A tryptophan sits among the strands of this target, a DUF3168 domain-containing protein from Bacillota, with other aromatic rings nearby and polar loops alongside. Facing it is a helical minibinder of 68 residues.

Target sequence: MSPEQKVFTRLRRLCVNLFGADSVYDYLPPADVSYPFVFIGEQFAQTYREHKDGRNKDTQTTIHVWHNDYKKRGELSSMIHQIEDAIAKEFGVNGENYSSQIIVDNTTSVALMHGIIEPNIKI

Starting binder: SREEEYRRIAEEIAREIVRRHPGENYSYSRLVRLRSREFGGEYKFGSLRELLRVMYLLARRYRELIAQ

Structure prediction before any mutation:
């Protein structure tokens, strides 16, 4: 298993431990998904522009948190903080570089809150 | 078909991102934000599932375009 896949597996496990397996999706969730939920399912090929020949670098796994009730922004923020704390505990100094934000997505029939967490895990 | 339509939308957005932001290599999270901010008025979806499918196709297509 590649170092990137090992980090993904650990991140997914942290999310499952926090919120339960029924709230964490690593593939496209069903239409009737229960909110809030965590999505960590898109493992896009990371372009290693500086290092095409397979040298390991920081990983780029994006963790998504979705909520359909914009009145519960505090609940979404709490989920993000729990994930960030779990990453820091799991990875120590190698997991201290990350960014997160919440945006409101109005492109569906119902406005959704979208938490985006970009951990930058040193391998 | 529905899937064909999603591929077309993803292609349009990916190409426009490359045109507006040449020489960049945006992360998935940046593409998510750009799609919402710059294209959210033009492209609407009936469900989160449809949005997530289009985002997958968009990210994949964007990676192909910048690799050319």
């Amino acid at each position: 298993m590649s170092p990137e896949q090992k980090v993904f597996t650990r991140l997914r496990r942290l999310c499952v431990n926090l919120f339960g397996a029924d709230s964490v999706y690593d593939y496209l969730p069903p239409a009737d998904v229960s909110y809030p939920f965590v999505f960590i399912g898109e493992q896009f090929a990371q372009t290693y522009r500086e290092h095409k020949d397979g040298r390991n670098k920081d990983t780029q796994t994006t963790i998504h948190v979705w909520h359909n009730d914009y009145k519960k922004r505090g609940e979404l923020s709490s989920m993000i903080h729990q994930i960030e704390d779990a990453i820091a505990k799991e990875f120590g100094v190698n997991g201290e570089n990350y960014s997160s934000q919440i945006i409101v997505d109005n492109t569906t029939s119902v406005a959704l809150m979208h938490g985006i967490i970009e951990p930058n895990i040193k391998i | 078909s529905r899937e064909e339509e999603y591929r077309r939308i993803a292609e349009e957005i990916a190409r426009e991102i490359v045109r507006r932001h040449p020489g960049e290599n945006y992360s998935y999270s940046r593409l998510v934000r750009l799609r919402s901010r710059e294209f959210g008025g033009e492209y609407k979806f009936g469900s989160l599932r449809e949005l997530l499918r289009v985002m997958y196709l968009l990210a994949r297509r964007y990676r192909e375009l910048i690799a050319q």

Every structure and effect described here comes from computational prediction, not measurement. That tryptophan is the target's W66. Replacements are always in the binder, and each variant is compared with the parent sequence, the best design up to that point.

## Variant 1: S36E and K44Q

Problem: Binder S36 grazes target I103, V104 and D105, while binder K44 rests on target T107 and hydrogen-bonds to the N106 backbone. Do S36E and K44Q weaken or strengthen the grip?

Solution: Neither; the predicted grip is essentially unchanged, and the parent stays. E36 lies against target D105. Q44 keeps the T107 contact without the hydrogen bond, so that bond may be dispensable.

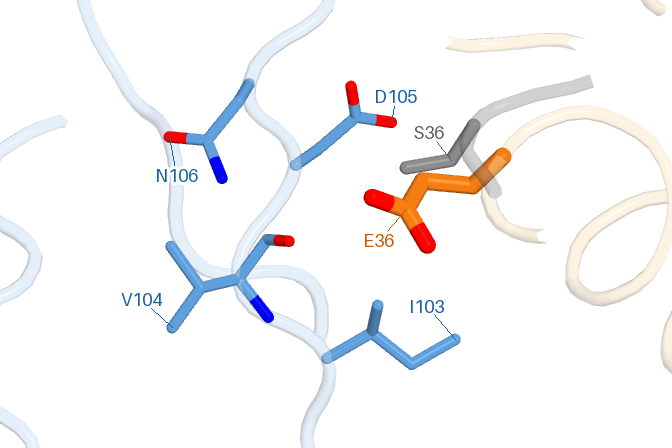
S36E near target I103, V104, D105 and N106, with the old side chain gray, the new one orange and target residues blue. Throughout, dashed lines are the polar contacts of just the one model drawn; the text counts only contacts that most of the models share.

## Variant 2: K44S

Problem: Binder K44 still reaches target N106 and T107. In the model, does K44S tighten or loosen the complex?

Solution: Neither, so the parent stands. Serine only brushes target T107, suggesting that lysine's reach adds little in this loop.

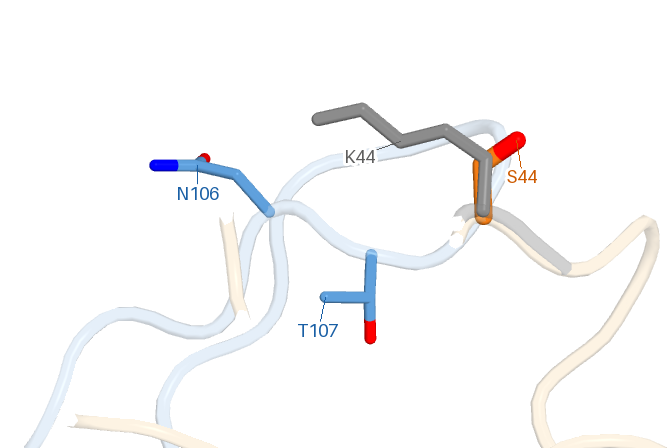
K44S beside target N106 and T107.

## Variant 3: S27R and R49N

Problem: Binder S27 hydrogen-bonds to target E118. Binder R49 lies on target L28 and bonds to the P29 backbone. Is it true that S27R with R49N leaves binding unaffected?

Solution: No, predicted binding drops, and the pair is discarded. The model cannot place this variant reliably, so its contacts offer no explanation, and neither replacement can be singled out.

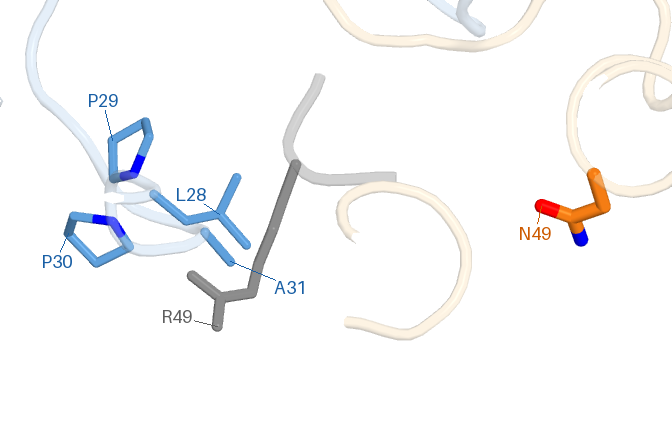
R49N, overlaid on the parent's pose, near target L28, P29, P30 and A31.

## Variant 4: L48V

Problem: Binder L48, in helix 3, nestles against target Y35, F37, W66 and L112. Does L48V damage binding?

Solution: It doesn't; predicted binding improves, and this becomes the parent. Valine gives up target Y35 but keeps the rest, while binder L51 reaches target W66 and binder S47 meets target A31. A smaller side chain may let the helix settle better against the aromatic patch.

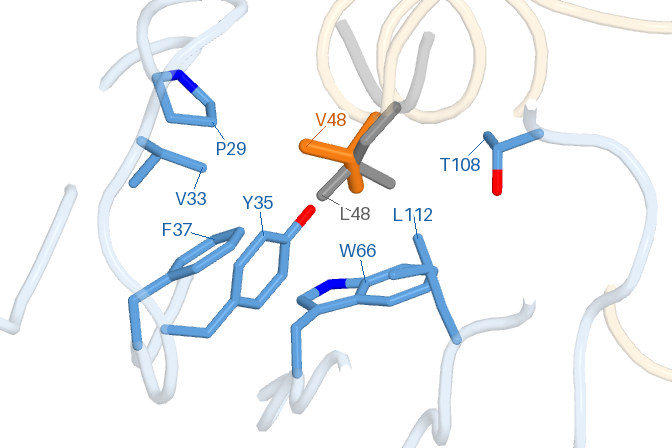
L48V among target Y35, F37, W66 and L112.

## Variant 5: R33Y and A59V

Problem: Binder R33 hydrogen-bonds to target Q101 and lies on I103; binder A59 skims target F44. Would you keep or drop R33Y with A59V?

Solution: Either way, predicted binding doesn't shift, and the parent stays. Y33 only grazes target I103, while V59 packs against target F44. The changes may cancel, or both may be minor.

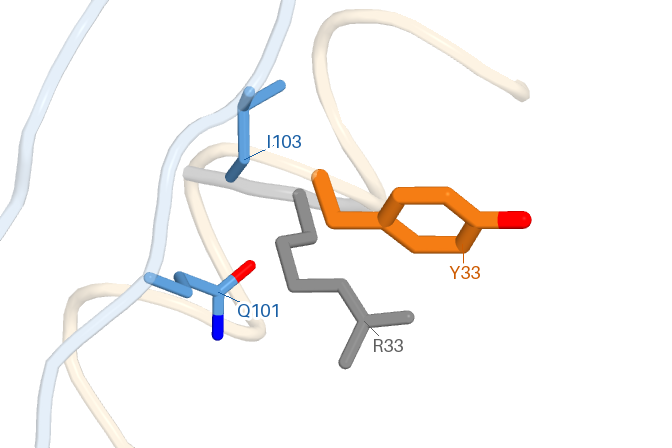
R33Y beside target Q101 and I103.

## Variant 6: R35Y

Problem: Binder R35, in helix 2, forms a salt bridge with target D105 and a hydrogen bond with T107. How would binding shift with R35Y?

Solution: It is predicted to weaken, so arginine stays. Tyrosine leans on target T107 but makes neither polar interaction. Losing the positive partner for the target's aspartate is the likely cost.

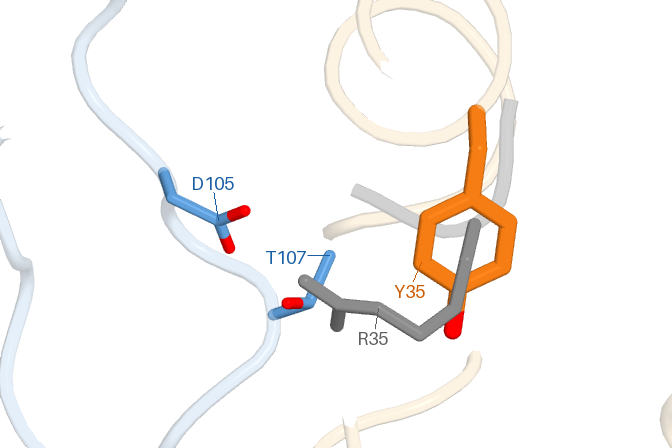
R35Y facing target D105 and T107.

## Variant 7: R35L

Problem: Start again from binder R35, paired with target D105 and T107. Does R35L weaken or strengthen the grip?

Solution: It weakens the predicted grip and is set aside. Leucine also just rests on target T107. With both a ring and an aliphatic group falling short, this spot appears to need arginine's charge and hydrogen bonding.

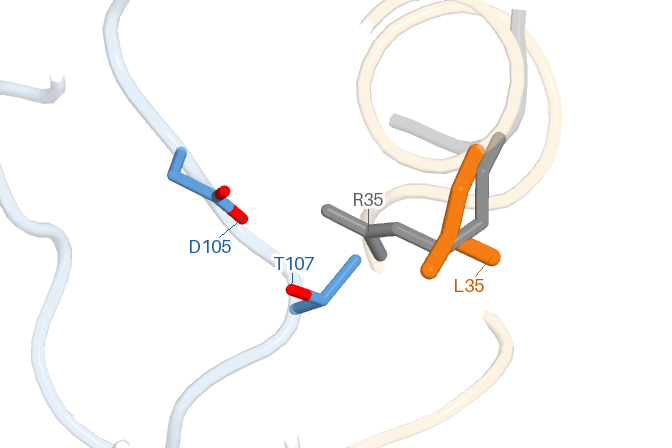
R35L facing target D105 and T107.

## Variant 8: G40V and L52V

Problem: Binder G40 is just within reach of target T107, and binder L52 contacts target P29, F39 and W66. Do G40V and L52V tighten or loosen the modelled complex?

Solution: Neither, and the parent remains. V40 makes no lasting contact, while V52 trades target W66 for L28. This hydrophobic patch seems to accept either side chain.

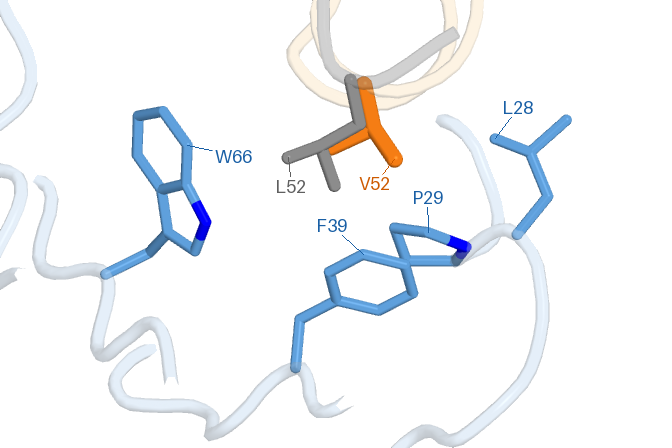
L52V among target L28, P29, F39 and W66.

## Variant 9: S36N and L51N

Problem: Binder S36 brushes target V104, and binder L51 sits against target W66 and T108. Is it true that S36N with L51N leaves binding unaffected?

Solution: Yes, essentially, by prediction; the parent is retained. N36 meets target T107. N51 leaves target W66 and hydrogen-bonds to D105 and T107, while binder R35 loses its own T107 bond. Polar gains may simply offset the losses.

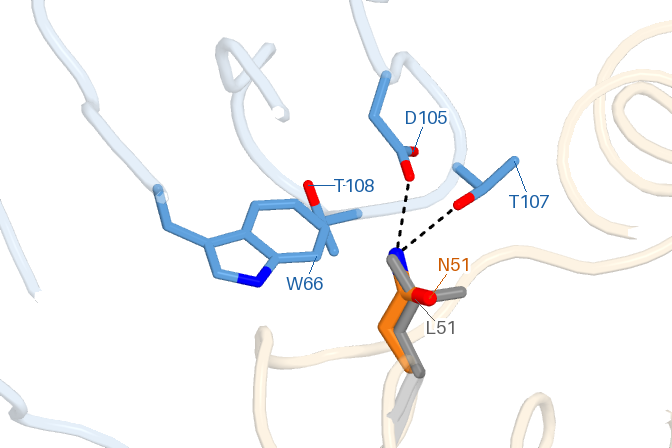
L51N near target W66, D105, T107 and T108.

## Variant 10: K44T and R63M

Problem: Binder K44 rests on target T107, and binder R63 on target Y48. Do K44T and R63M damage binding?

Solution: They don't; predicted binding is stable, and the parent stays. T44 hardly reaches target T107, and M63 has no consistent partner. Both original contacts look peripheral.

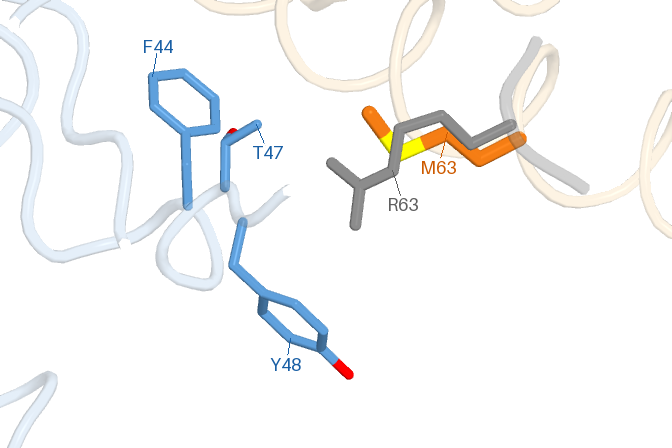
R63M near target F44, T47 and Y48.

## Variant 11: S36E and S47N

Problem: Binder S36 skims target V104, and binder S47, in the loop before helix 3, touches target A31. Would you keep or drop S36E with S47N?

Solution: Keep it; predicted binding improves, giving a new parent. N47 still touches target A31, and E36 lies against target D105 despite their like charges. These contacts don't explain the gain, and neither replacement is tested alone.

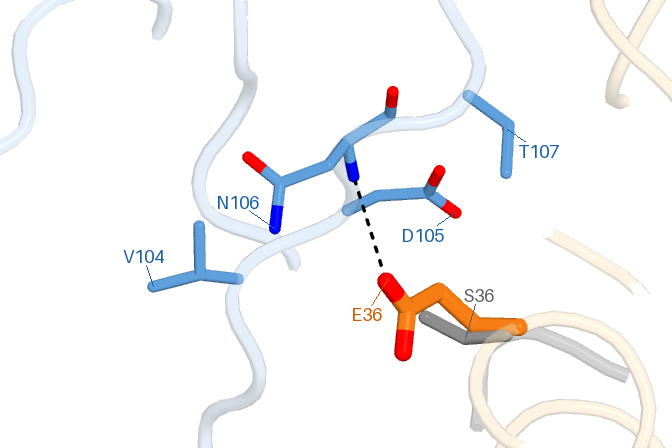
S36E near target V104, D105, N106 and T107.

## Variant 12: A59Q

Problem: Binder A59, in helix 3, now touches target F44. How would binding shift with A59Q?

Solution: It would probably not shift, the model says, so alanine stays for now. Glutamine meets the same ring, and its extra length apparently adds little.

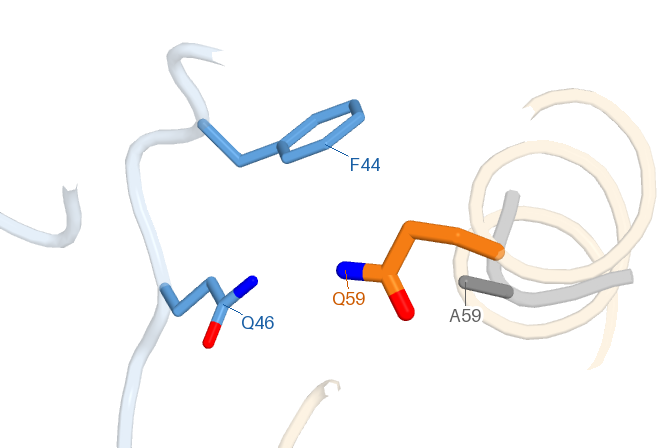
A59Q beside target F44 and Q46.

## Variant 13: R33L and F45R

Problem: Binder R33 engages target Q101 and I103. Binder F45 covers target T107, and their backbones share a hydrogen bond. Do R33L and F45R weaken or strengthen the grip?

Solution: They weaken the predicted grip sharply and are discarded. L33 loses target Q101 and scarcely reaches I103; R45 keeps the backbone bond but no longer covers target T107. Since variant 5 tolerates losing R33, suspicion falls on F45R, though it is never isolated.

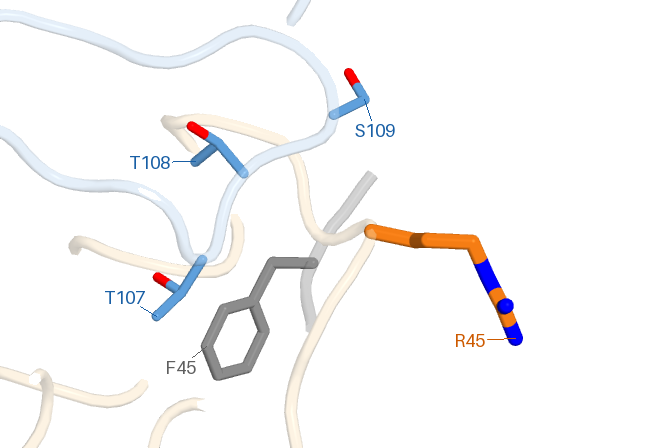
F45R beside target T107, T108 and S109.

## Variant 14: L51I

Problem: Binder L51 contacts target W66 and T108. In the model, does L51I tighten or loosen the complex?

Solution: It tightens the complex and is carried forward. Yet isoleucine only grazes target W66, D105, T107, T108 and L112. Its different branching may fit better, but the contacts don't show why.

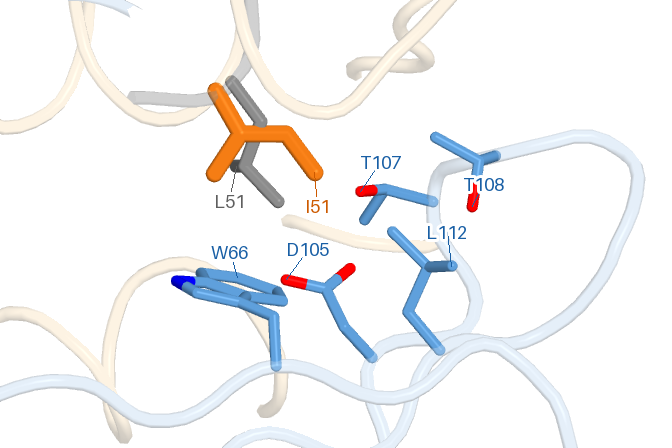
L51I among target W66, D105, T107, T108 and L112.

## Variant 15: K44R and A59Q

Problem: Binder K44 lies on target T107, while binder A59 now has no steady partner. Is it true that K44R with A59Q leaves binding unaffected?

Solution: No, predicted binding rises, and both enter the parent. R44 keeps target T107 and hydrogen-bonds to the backbone at N106 and T108; Q59 reaches target F44. A59Q alone is neutral in an earlier parent, which hints that arginine's branched, bond-donating tip helps, though the pair may act together.

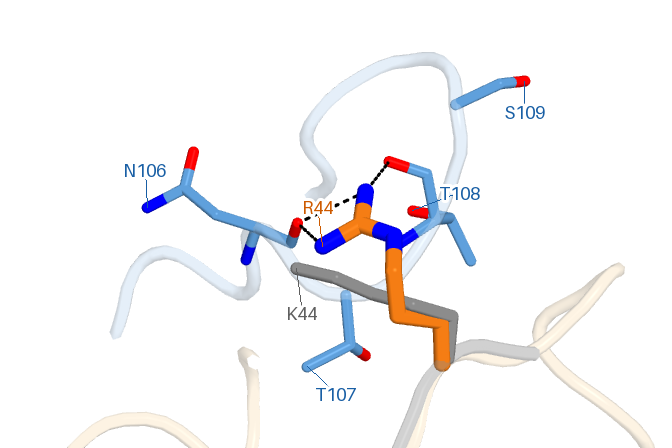
K44R along target N106, T107, T108 and S109.

## Variant 16: Y56L

Problem: Binder Y56, in helix 3, lies across target E42 and F44. Does Y56L damage binding?

Solution: It does; predicted binding suffers, and tyrosine stays. Leucine loses both partners and merely brushes target L28. A flat ring with a polar edge probably suits this mixed acidic and aromatic surface better.

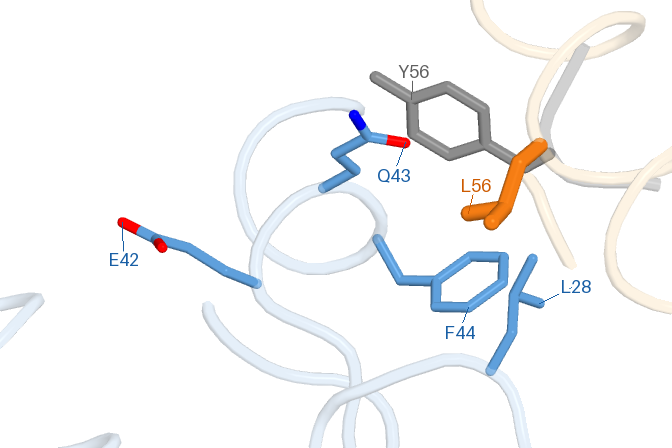
Y56L near target L28, E42, Q43 and F44.

## Variant 17: R37E and Y56H

Problem: Binder R37 has no lasting target contact, and binder Y56 spans target E42 and F44. Would you keep or drop R37E with Y56H?

Solution: Keep it; predicted binding improves, and this is the new parent. H56 leaves target F44 but rests on E42 and hydrogen-bonds to it. That bond may help, but E37, although it finds no partner, could contribute through overall charge.

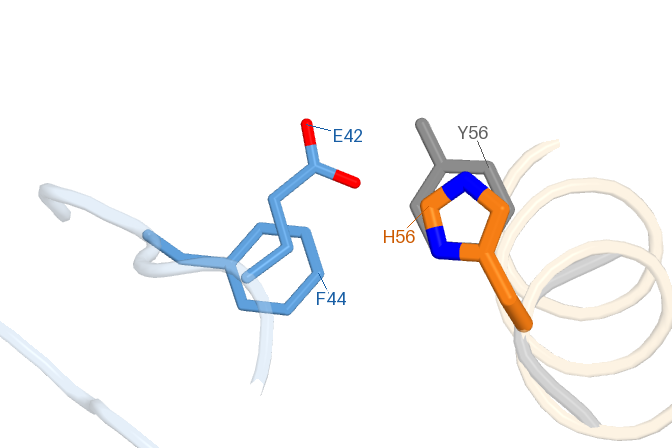
Y56H beside target E42 and F44.

## Variant 18: V48A

Problem: Binder V48 sits against target F37 and W66. How would binding shift with V48A?

Solution: Predicted binding hardly moves, so valine stays. Alanine touches target Y35, F37 and W66, again suggesting that this position needs little bulk. Binder H56 loses target E42 here, which casts doubt on that bond's importance.

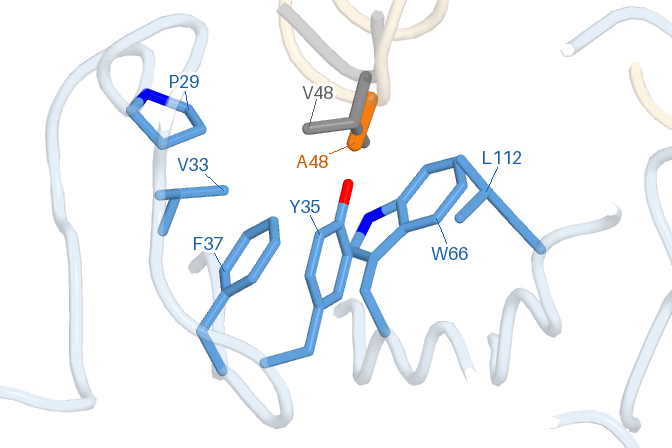
V48A among target Y35, F37, W66 and L112.

## Variant 19: E36K and H56Y

Problem: Binder E36 lies on target D105 and hydrogen-bonds to N106, while binder H56 bonds to target E42. Do E36K and H56Y weaken or strengthen the grip?

Solution: Neither; the predicted grip is about the same, and the parent holds. K36 moves to target I103 and V104 without forming a salt bridge to D105, and Y56 regains target F44. Unless the effects cancel, position 36 accepts either charge and position 56 either ring.

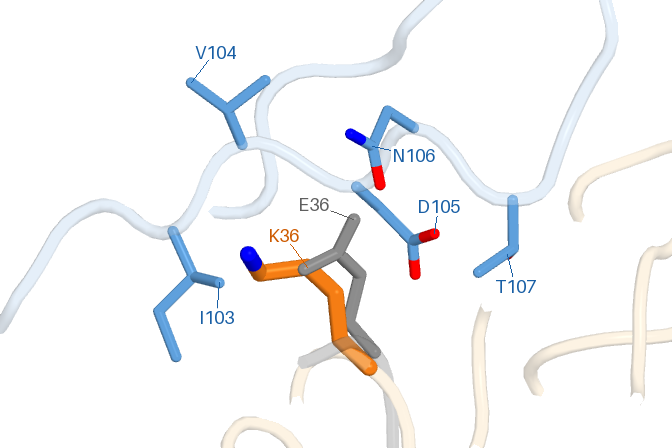
E36K near target I103, V104, D105, N106 and T107.

## What this target wants

The best design is variant 17, which carries S36E, R37E, K44R, S47N, L48V, L51I, Y56H and A59Q. Its interface is confidently modelled, and its predicted binding is far better than the starting binder's.

Final binder: SREEEYRRIAEEIAREIVRRHPGENYSYSRLVRLREEEFGGEYRFGNVREILRVMHLLQRRYRELIAQ

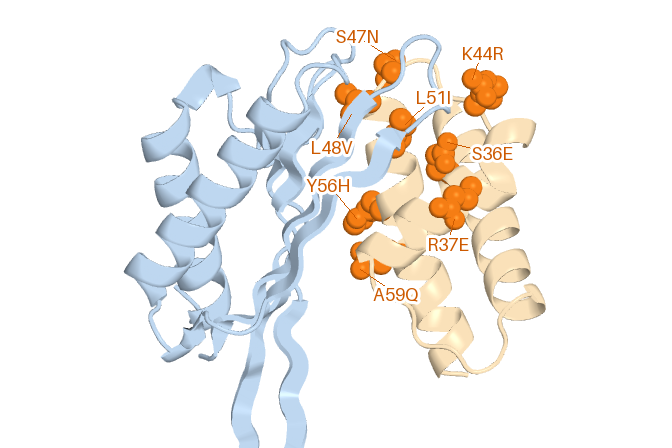
The final complex, with the target pale blue, the binder pale orange and side chains that differ from the start as orange spheres.

Around target F37, F39 and W66, the predictions favor compact hydrophobic side chains: valine or alanine at binder position 48, isoleucine at 51, and leucine or valine at 52. Toward target E42 and F44, they favor a polar ring, histidine or tyrosine, at binder position 56.

At the target's D105–T108 loop, they favor binder R35 for its salt bridge and, less certainly, R44 for backbone hydrogen bonds and F45 to cover the threonine. Binder Y28, S29 and V32 lie on the target's strands around I116 and E118, but their importance is untested. Binder positions 36 and 59 look permissive.

The predictions argue against tyrosine or leucine at binder position 35, leucine at 56, a return to the bulkier leucine at 48, and the pairs S27R with R49N and R33L with F45R.